Reading an antibody's interface with a PqqD family chaperone, one variant at a time

The target is the lasso peptide biosynthesis PqqD family chaperone from Oscillatoriales, possibly one domain of it.

Target sequence: MITQQSVVTIAPDRLASELEGEMVVLDLKSGAYYGLNEVGTDIWKAIEEPKSVSEVIEIVVTKYDVEKEQCKQDTIALLQELEATGLIEVKDAAMA

Starting antibody Fv, VH and VL: VH: EVKLEESGGGLVQPGGSLKLSCAASGFTVGILRMSWVRQTPDKRLELVAATYYGGSKKYYPDSVKGRFTISRDRAKNTLYLQMSSLKSEDTAMYYCTRESVMAPYAFAYWGQGTLVTVSA VL: DIVMTQSQKFMSTSVGDRVTVTCKASQNIGSKLAWYQQKPGQSPKGLIYSASNRASGVPDRFIGSGSGTDFTLTISNVQSGDLAEYFCQQSSSNPWTFGAGTKLELK

Modelled complex:
Amino acid sequence: MITQQSVVTIAPDRLASELEGEMVVLDLKSGAYYGLNEVGTDIWKAIEEPKSVSEVIEIVVTKYDVEKEQCKQDTIALLQELEATGLIEVKDAAMA
Amino acid sequence: EVKLEESGGGLVQPGGSLKLSCAASGFTVGILRMSWVRQTPDKRLELVAATYYGGSKKYYPDSVKGRFTISRDRAKNTLYLQMSSLKSEDTAMYYCTRESVMAPYAFAYWGQGTLVTVSA
Amino acid sequence: DIVMTQSQKFMSTSVGDRVTVTCKASQNIGSKLAWYQQKPGQSPKGLIYSASNRASGVPDRFIGSGSGTDFTLTISNVQSGDLAEYFCQQSSSNPWTFGAGTKLELK
């Protein structure tokens, strides 16, 4: 379960680059690639170093001028999508 | 599970108004781009409204600009399309859609649609 | 507006065949092209994003390719469940526009 205290990192064996204004992530093992939308690209760049979910939320709130509680819910949902695809890893703060 | 359920379609006379609803579940209506896409009887698909940046930005093509308004109610987790000055060419199945982080610039999730018929 | 042209409105095929659906943009759209599948009585479903990236759960016999103005969706080993209408869509500029569709039918 992702909480604000959870820590987010990029999954291993992923290469990312910008192609035609789109962040593209290659899964080296499967050969699959994924395009990220604007907010997904911002999150990816932010977590090049491990960050807490609360830190990621602050980055999104600042850039997107959205209500704080709505931004928290949206950011957690976005991170869940990235985790489910295997592009990021999420660790409980207690495990850190 | 992301689910989108449209409602509010029906038969309306030209010049009339109608408000469509899209009940969302499995996510909170928020920062991700949501849109209304319609499919006319000849099966052509057309984007008619979009909202993004947490609702601060909206887009309408010229075909509906000034007649259609997209909005949302966060408490009800619902997206709306207010349609006015309806014309026969507005007859279509109206779909609510959402983007995905992993499917940029596309309509990743679609509801079942709600039918709007504009006829005298 | 960017016009998306699918020159074949209908294509006849048989189970096991290989078919290619084409889509041409009126100007360069890079790889900002998606494909949708719509089965009778259903809403459209995302098939390919970013010209060639298959959506989750889409079999690898669906292959999207192309860039710039010329795009294809190739379906190998056609199954009866692939008999549907296929639409392309560009997202390079507003309004985002769709092709008119190509209906894949059984001979």
């Amino acid at each position: 379960m992702i909480t604000q205290q959870s820590v987010v990192t990029i999954a291993p064996d992923r290469l990312a680059s910008e192609l035609e204004g789109e962040m593209v992530v290659l899964d080296l093992k499967s050969g699959a690639y994924y395009g990220l939308n604007e907010v997904g690209t911002d999150i990816w760049k932010a977590i090049e170093e491990p960050k807490s979910v609360s830190e990621v939320i602050e980055i999104v709130v600042t850039k997107y001028d959205v209500e704080k509680e709505q931004c928290k819910q949206d950011t957690i949902a976005l991170l869940q999508e990235l985790e489910a695809t295997g592009l990021i890893e999420v660790k409980d703060a207690a495990m850190a | 599970e992301v689910k989108l359920e449209e409602s509010g379609g029906g038969l309306v006379q030209p010049g009339g108004s109608l408000k469509l609803s899209c009940a969302a579940s499995g996510f909170t209506v928020g920062i991700l781009r949501m849109s209304w896409v319609r499919q006319t009887p000849d099966k052509r698909l057309e984007l008619v409204a979009a909202t993004y940046y947490g609702g601060s930005k909206k887009y309408y093509p010229d075909s509906v600009k000034g007649r259609f308004t997209i909005s949302r109610d966060r408490a009800k987790n619902t997206l709306y399309l207010q349609m006015s000055s309806l014309k026969s060419e507005d007859t279509a199945m109206y779909y609510c859609t959402r983007e995905s982080v992993m499917a940029p610039y596309a309509f990743a999730y679609w509801g079942q649609g709600t039918l709007v018929t504009v006829s005298a | 507006d960017i016009v998306m042209t699918q020159s074949q409105k209908f294509m006849s095929t048989s189970v096991g065949d290989r078919v290619t659906v084409t889509c041409k943009a009126s100007q360069n759209i890079g790889s900002k092209l998606a494909w949708y599948q719509q089965k009778p009585g259903q809403s459209p479903k995302g098939l390919i994003y970013s010209a060639s990236n298959r959506a989750s759960g889409v079999p690898d016999r669906f292959i999207g390719s192309g860039s710039g103005t010329d795009f294809t969706l190739t379906i190998s080993n056609v199954q009866s469940g692939d008999l549907a209408e296929y639409f392309c869509q560009q997202s390079s500029s507003n309004p985002w526009t769709f092709g008119a569709g190509t209906k894949l039918e059984l001979k």

Nobody has measured binding here: every structure, contact and effect below is computed by a structure prediction model. Residues are numbered sequentially along each chain.

Problem: Start in VH, with T28S in CDR-H1, G54K in CDR-H2, and M102I and A103G in CDR-H3. Predict the outcome of VH T28S/G54K/M102I/A103G on complex formation with the target.

Solution: Complex formation is predicted to be strongly favoured, and this variant becomes the baseline. K54 now forms salt bridges with the target's E38 and D42, where G54 only grazed V66. G103 gains a backbone-to-backbone hydrogen bond with G35. I102 keeps the greasy contacts of M102 with Y34, T85 and L87, trades L36 for L82, and adds E81. S28 gives up T28's contacts with Q70 and Q73. A positive side chain facing two acids is a likely help, but four mutations arrive together and none can claim the credit.

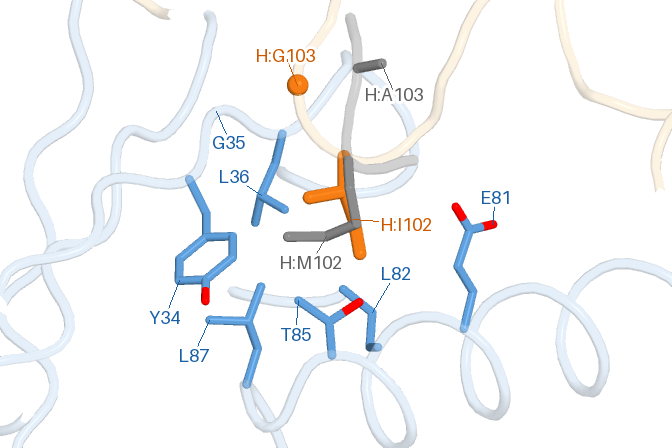
VH M102I and A103G beside target residues Y34, G35, L36, E81, L82, T85 and L87, with the old side chains gray, the new ones orange and the target's blue. Only one of the repeated predictions is pictured each time, with dashes for its possible hydrogen bonds; the text goes by what most predictions agree on, which may be fewer bonds.

Problem: Now change VH Y53K in CDR-H2, V101I and G103T in CDR-H3, and VL Y49F in the framework. Does the VH Y53K/V101I/G103T, VL Y49F variant hold on to the target more tightly?

Solution: Seemingly not; its grip is predicted to loosen, and the baseline stays. I101 does reach more of the target, adding G40 and L82. But T103 loses the backbone bond to G35, F49 in VL loses the hydroxyl that bonded to G35's backbone, and K53 gives up Y53's backbone bond with D65 to lie against E38. Perhaps the lost polar links outweigh the extra greasy contact, though the four mutations cannot be separated.

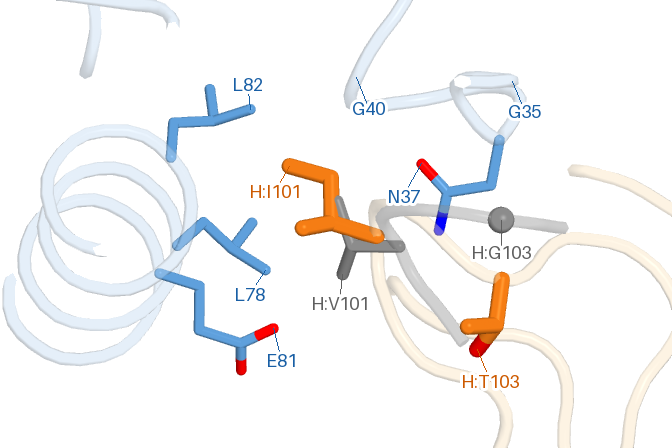
VH V101I and G103T beside target residues G35, N37, G40, L78, E81 and L82.

Problem: VH E99 sits in CDR-H3. Aspartate carries the same charge on a side chain one carbon shorter. Would VH E99D be a gain or a loss for binding to the target?

Solution: A loss, and a large one, by prediction; the baseline stays. D99 keeps the hydrogen bond to the target's N37 but no longer rests against it, and V101 also loses its packing on N37. R98 even gains a salt bridge with E81. The shorter reach may be part of the answer, yet these contacts look too small a change to explain so large a drop.

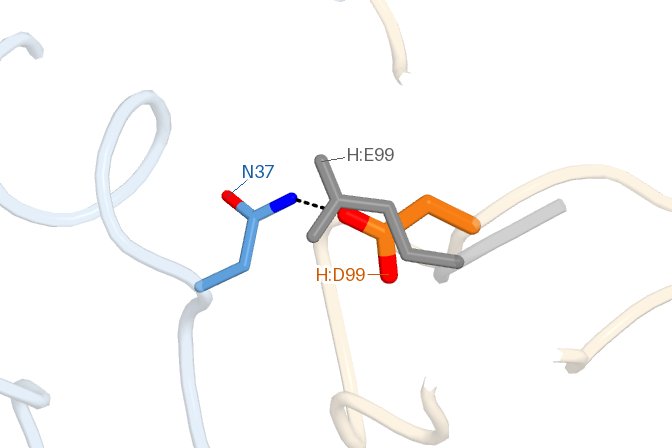
VH E99D beside target residue N37.

Problem: VH Y105 lies near the end of CDR-H3 and can be exchanged for leucine, which is greasy but not aromatic. Predict the outcome of VH Y105L on complex formation with the target.

Solution: Complex formation is predicted to be favoured, by a plain margin, and Y105L joins the baseline. The contacts do not say why. Neither Y105 nor L105 has a steady contact with the target, and the one listed change is a loss: E99 no longer packs against N37. That same loss accompanied E99D, so it cannot by itself account for that variant's poor showing.

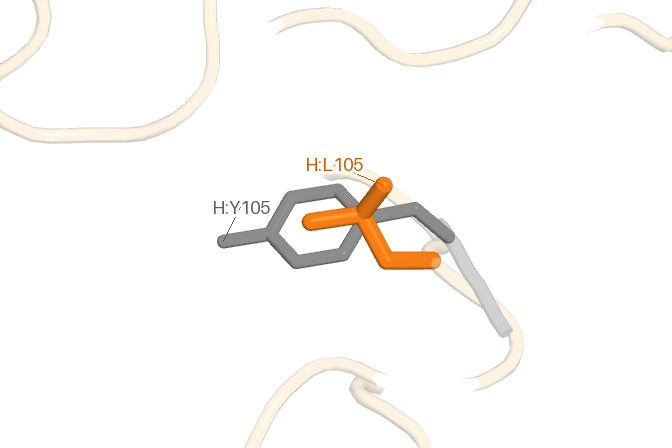
VH Y105L, with no target residue close enough to be drawn.

Problem: VH I31 is in CDR-H1. Aspartate is smaller and negatively charged. Does the VH I31D variant hold on to the target more tightly?

Solution: Seemingly not; its grip is predicted to loosen severely, and the baseline stays. I31 nestles among V39, Y64, V66, D74 and L78 of the target, and its backbone bonds to D74. D31 keeps only Y64, and the whole antibody settles in a different pose. The likely reason is that a charged side chain is a poor substitute for a greasy one in a largely greasy pocket.

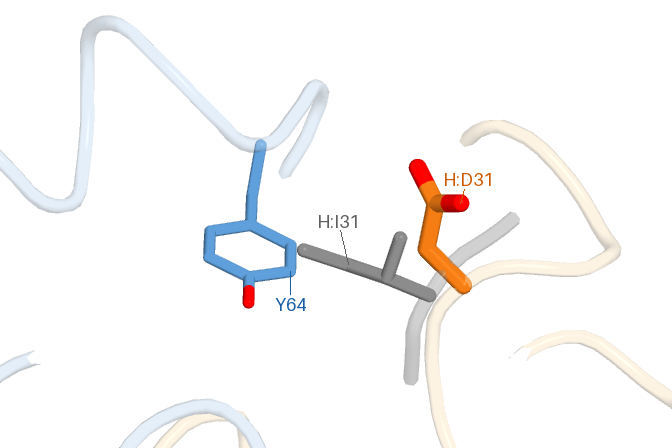
VH I31D beside target residue Y64, with the baseline binder laid onto the variant's pose.

Problem: Four VH mutations come together: G30A in CDR-H1, Y53K and K54R in CDR-H2, and E99G in CDR-H3. Would VH G30A/Y53K/K54R/E99G be a gain or a loss for binding to the target?

Solution: A large loss, by prediction; the baseline stays. R54 keeps the salt bridge with E38 but loses the one with D42, and its positive charge lies close to the target's K63. K53 again swaps the backbone bond with D65 for contact with E38. G99 has no side chain to bond with N37, while A30 merely grazes V66. Nearby, I31 loses its backbone bond to D74 and its packing on L78, and R74 leaves Q70. Arginine's larger head may fit this spot less well than lysine's, but the group hides each share.

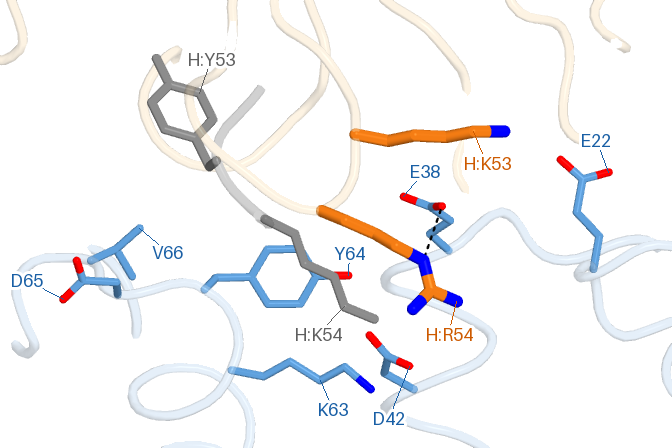
VH Y53K and K54R beside target residues E22, E38, D42, K63, Y64, D65 and V66.

Problem: Next come VH L32M in CDR-H1, Y53F and K54F in CDR-H2, and VL N53S in CDR-L2. Predict the outcome of VH L32M/Y53F/K54F, VL N53S on complex formation with the target.

Solution: Complex formation is predicted to be strongly disfavoured, so the baseline stays. F54 finds plenty of company, lying against V39, V60, Y64, V66 and D74, but it cannot replace K54's salt bridges with E38 and D42. F53 touches V39 and Y64 and loses the backbone bond with D65. M32 only grazes L78 and E81, and I31 loses V66 and L78. Position 53 of VL has no steady contact before or after. Perhaps more greasy surface does not repay the lost charge pairing, though the mutations are not tested apart.

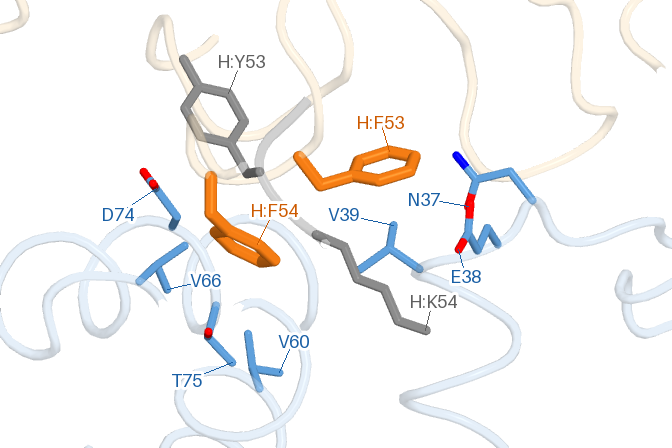
VH Y53F and K54F beside target residues N37, E38, V39, V60, V66, D74 and T75, with the baseline binder laid onto the variant's pose.

Problem: Consider VH S28Q and I31G in CDR-H1, E99N in CDR-H3, and VL G30K in CDR-L1. Does the VH S28Q/I31G/E99N, VL G30K variant hold on to the target more tightly?

Solution: Seemingly not; its grip is predicted to loosen severely, and the baseline stays. The model does not settle on a trustworthy arrangement, so the new contacts cannot be read. What is at stake is clearer: I31's broad contact with V39, Y64, V66, D74 and L78, and E99's hydrogen bond to N37. S28 and VL G30 touch the target only lightly. Glycine's lack of a side chain at position 31 is a plausible contributor, no more than that.

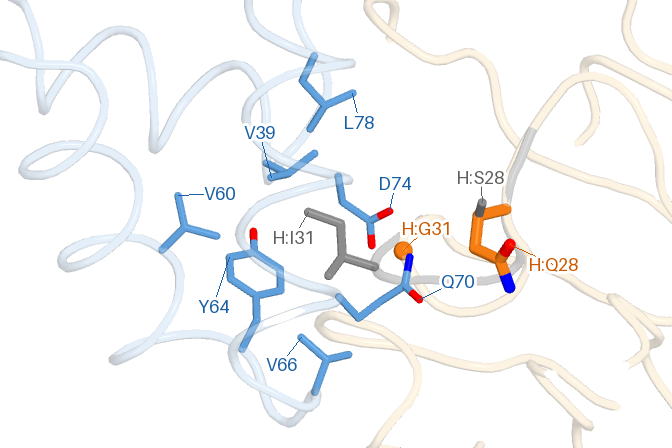
VH S28Q and I31G beside target residues V39, V60, Y64, V66, Q70, D74 and L78, with the variant laid onto the baseline's pose.

Problem: Take VH G30N and I31K in CDR-H1, V101S in CDR-H3, and VL S31K in CDR-L1. Would VH G30N/I31K/V101S, VL S31K be a gain or a loss for binding to the target?

Solution: A large loss, by prediction; the baseline stays. K31 of VH finds a salt bridge with E38 but leaves I31's greasy neighbours, and the pose shifts. S101 still bonds to N37 through its backbone but no longer packs on N37 or L78. In VL, K31 loses both of S31's hydrogen bonds to E20, and N30 has no steady contact. One new charge pair probably cannot repay the lost greasy contact, although the blame is shared among four mutations.

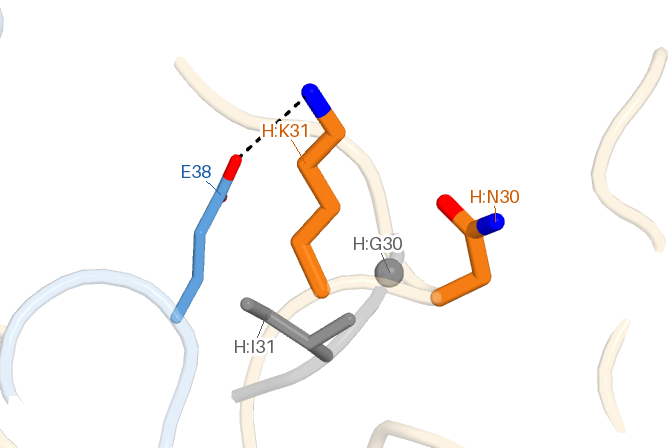
VH G30N and I31K beside target residue E38, with the baseline binder laid onto the variant's pose.

Problem: Two of these four VH mutations restore starting residues: K54G in CDR-H2 and I102M in CDR-H3. With them come S100N and G103A, also in CDR-H3. Predict the outcome of VH K54G/S100N/I102M/G103A on complex formation with the target.

Solution: Complex formation is predicted to be strongly disfavoured, and the baseline stays. G54 loses the salt bridges with E38 and D42. M102 regains L36 and L87 but leaves E81. N100 and A103 keep their predecessors' hydrogen bonds, to N37 and G35. Y53 gains contact with Y64 and loses its backbone bond with D65. The missing lysine charge is the most visible deficit, though not a proven cause.

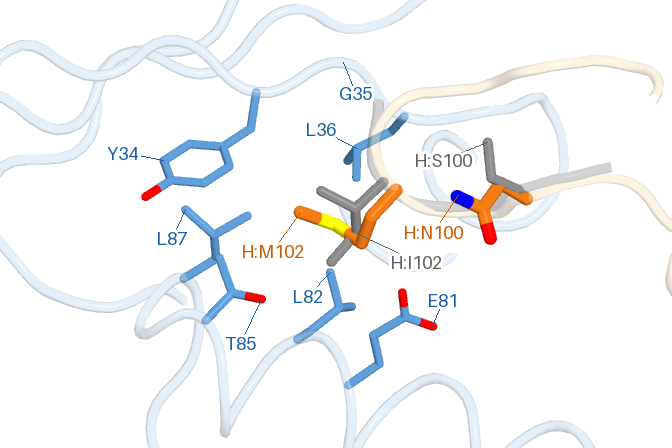
VH S100N and I102M beside target residues Y34, G35, L36, E81, L82, T85 and L87.

Problem: VH P104 is in CDR-H3, and alanine trims its ring to a single methyl group. Does the VH P104A variant hold on to the target more tightly?

Solution: Seemingly not; its grip is predicted to loosen, plainly though not drastically, and the baseline stays. P104 rests firmly against G35, L36 and N37 on the target. A104 only skims these residues and E22. The smaller side chain probably covers too little of the surface.

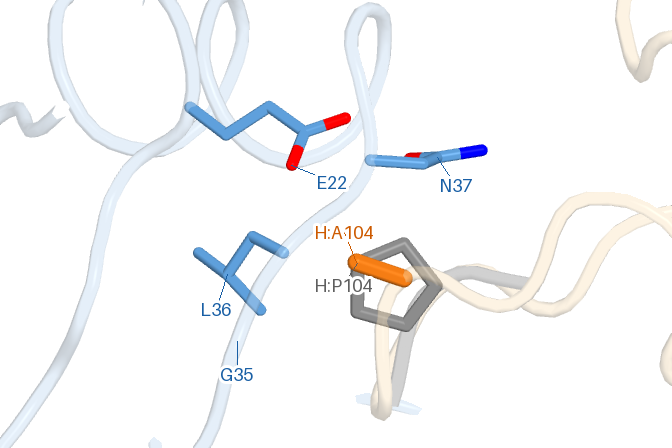
VH P104A beside target residues E22, G35, L36 and N37.

Problem: VH Y53, in CDR-H2, is a large aromatic residue. Proline is smaller and stiffens the chain. Would VH Y53P be a gain or a loss for binding to the target?

Solution: A gain, by prediction and by a plain margin, so Y53P joins the baseline. The ring's contact with V66 disappears, but P53 keeps the backbone bond with D65. Close by, S28 gains a hydrogen bond to D74, and G55 a backbone-to-backbone bond with K63. Proline's stiffness may steady the loop, which would matter more here than the aromatic contact.

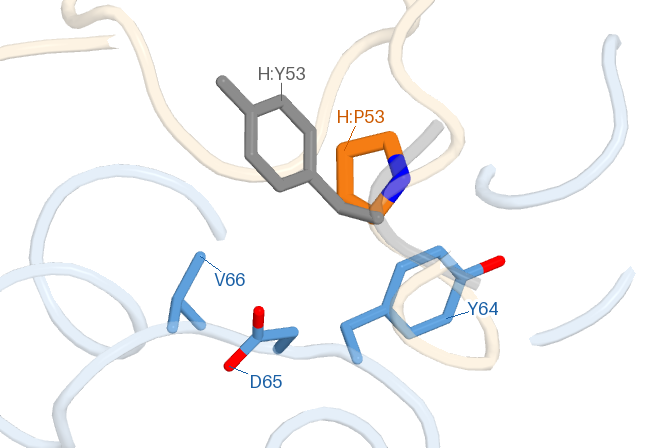
VH Y53P beside target residues Y64, D65 and V66.

Problem: Return to VH I31 in CDR-H1, this time with glutamine, which is polar but uncharged. Predict the outcome of VH I31Q on complex formation with the target.

Solution: Complex formation is predicted to be strongly disfavoured; the baseline stays. In this baseline I31 lies against V60, Y64, V66 and D74 and bonds to D74 through its backbone. Q31 keeps Y64, and its side chain bonds to D65's backbone, but the pose changes. Since aspartate also fails here in the model, the trouble is probably polarity in a greasy setting, not charge alone.

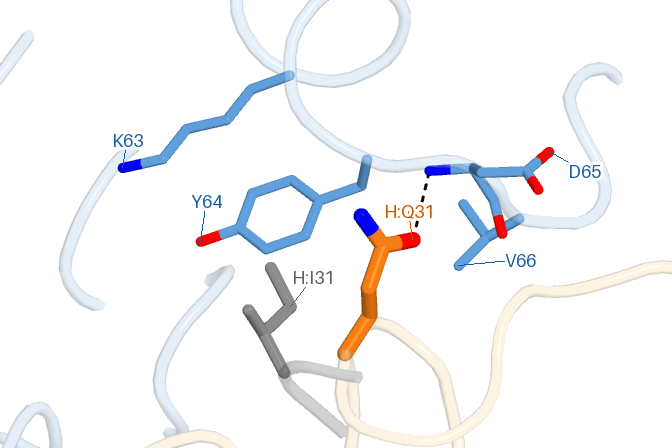
VH I31Q beside target residues K63, Y64, D65 and V66, with the baseline binder laid onto the variant's pose.

Problem: Combine VH V29H and L32F in CDR-H1 with VL S31K in CDR-L1 and N53F in CDR-L2. Does the VH V29H/L32F, VL S31K/N53F variant hold on to the target more tightly?

Solution: Seemingly not; its grip is predicted to loosen, and the baseline stays. There are gains: F32 of VH lies against D74, F53 of VL reaches V24 and Y33, and the backbones of S28 and G30 bond to D74. H29 only brushes D74. On the other side, VL K31 again loses both bonds to E20, S28's side chain leaves D74 for Q73, and G55 loses K63. The lost polar contacts may outweigh the new aromatic ones, but the group leaves this open.

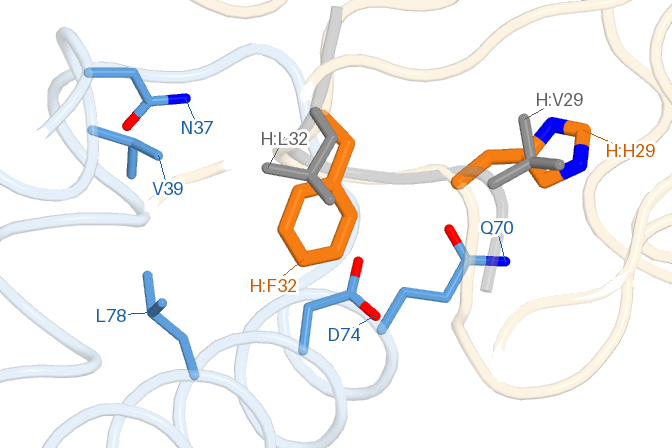
VH V29H and L32F beside target residues N37, V39, Q70, D74 and L78.

Problem: VH S56 is in CDR-H2, and lysine is longer and positively charged. Would VH S56K be a gain or a loss for binding to the target?

Solution: Neither one, by prediction; the baseline stays. K56 loses S56's hydrogen bond to D65 but still lies against that residue. The kept contact with an oppositely charged neighbour may offset the lost bond.

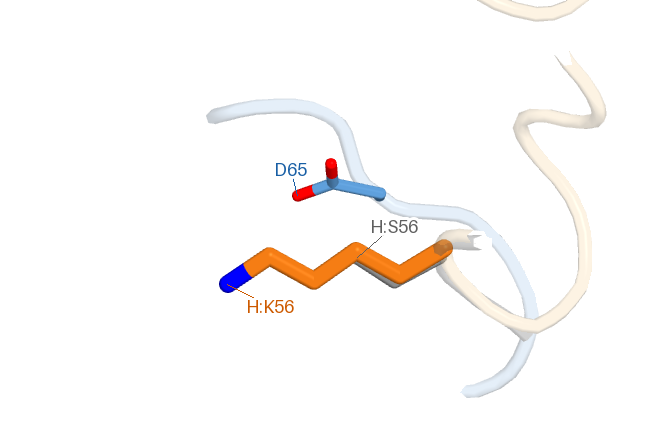
VH S56K beside target residue D65.

Problem: VH S28 is in CDR-H1, and asparagine is a slightly larger polar residue. Predict the outcome of VH S28N on complex formation with the target.

Solution: The mutation is predicted to leave complex formation about unaffected, so the baseline stays. N28 keeps the hydrogen bond to D74 and adds contact with Q70, while P104 loses its contact with E22. The shared bond to D74 probably explains why the two residues are so nearly interchangeable.

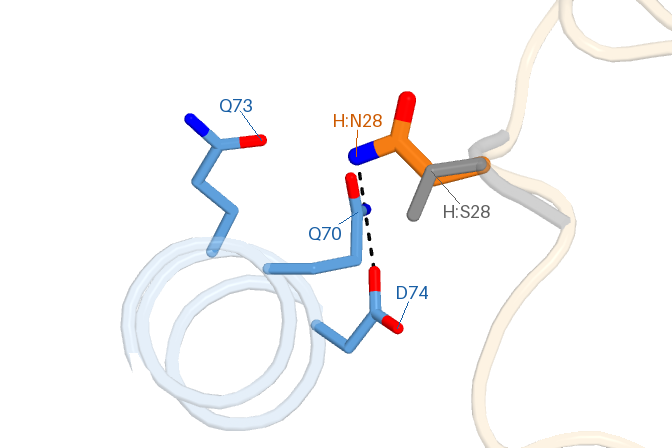
VH S28N beside target residues Q70, Q73 and D74.

The best design overall is therefore the Y53P variant, which carries VH T28S, Y53P, G54K, M102I, A103G and Y105L, with VL unchanged. The model predicts it to be far better than the starting antibody and is confident of its interface.

Final antibody Fv, VH and VL: VH: EVKLEESGGGLVQPGGSLKLSCAASGFSVGILRMSWVRQTPDKRLELVAATYPKGSKKYYPDSVKGRFTISRDRAKNTLYLQMSSLKSEDTAMYYCTRESVIGPLAFAYWGQGTLVTVSA VL: DIVMTQSQKFMSTSVGDRVTVTCKASQNIGSKLAWYQQKPGQSPKGLIYSASNRASGVPDRFIGSGSGTDFTLTISNVQSGDLAEYFCQQSSSNPWTFGAGTKLELK

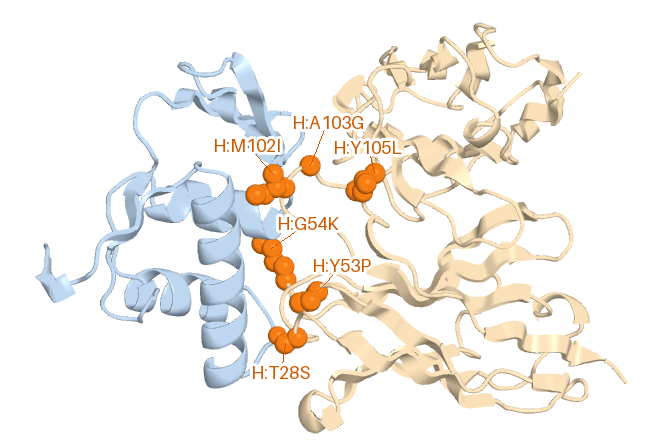
The whole final complex, with the target pale blue, the binder pale orange and the side chains that differ from the start as orange spheres.

What, then, does this target want from a binder? The predictions favor, first, a greasy side chain at VH 31, set among V60, Y64 and V66. Aspartate and glutamine each fail there alone, and glycine and lysine fail in groups. Second, they favor a positive charge at VH 54, facing E38 and D42. Lysine serves best so far, but arginine, phenylalanine and glycine were tried only alongside other mutations.

In CDR-H3, keep E99, since even aspartate alone is costly, for reasons the contacts leave unclear. Keep P104 for its cover over G35, L36 and N37. A medium-sized greasy residue suits positions 101 and 102, where valine and isoleucine stand, and glycine suits 103, whose backbone meets G35; the evidence at all three comes only from groups. Leucine is favored over tyrosine at 105, without a visible reason.

At VH 53, proline is favored, and the backbone bond with D65 seems worth more than a large side chain. VH 28 wants a small polar residue near D74, and serine or asparagine will do. VH 56 tolerates serine or lysine beside D65. In VL, S31 bonds to E20, and lysine there appears only in losing groups, so serine is the safer choice.

Above all, avoid putting polar or charged groups into the greasy pocket around VH 31, and avoid giving up the charge pairing at VH 54 for more greasy surface.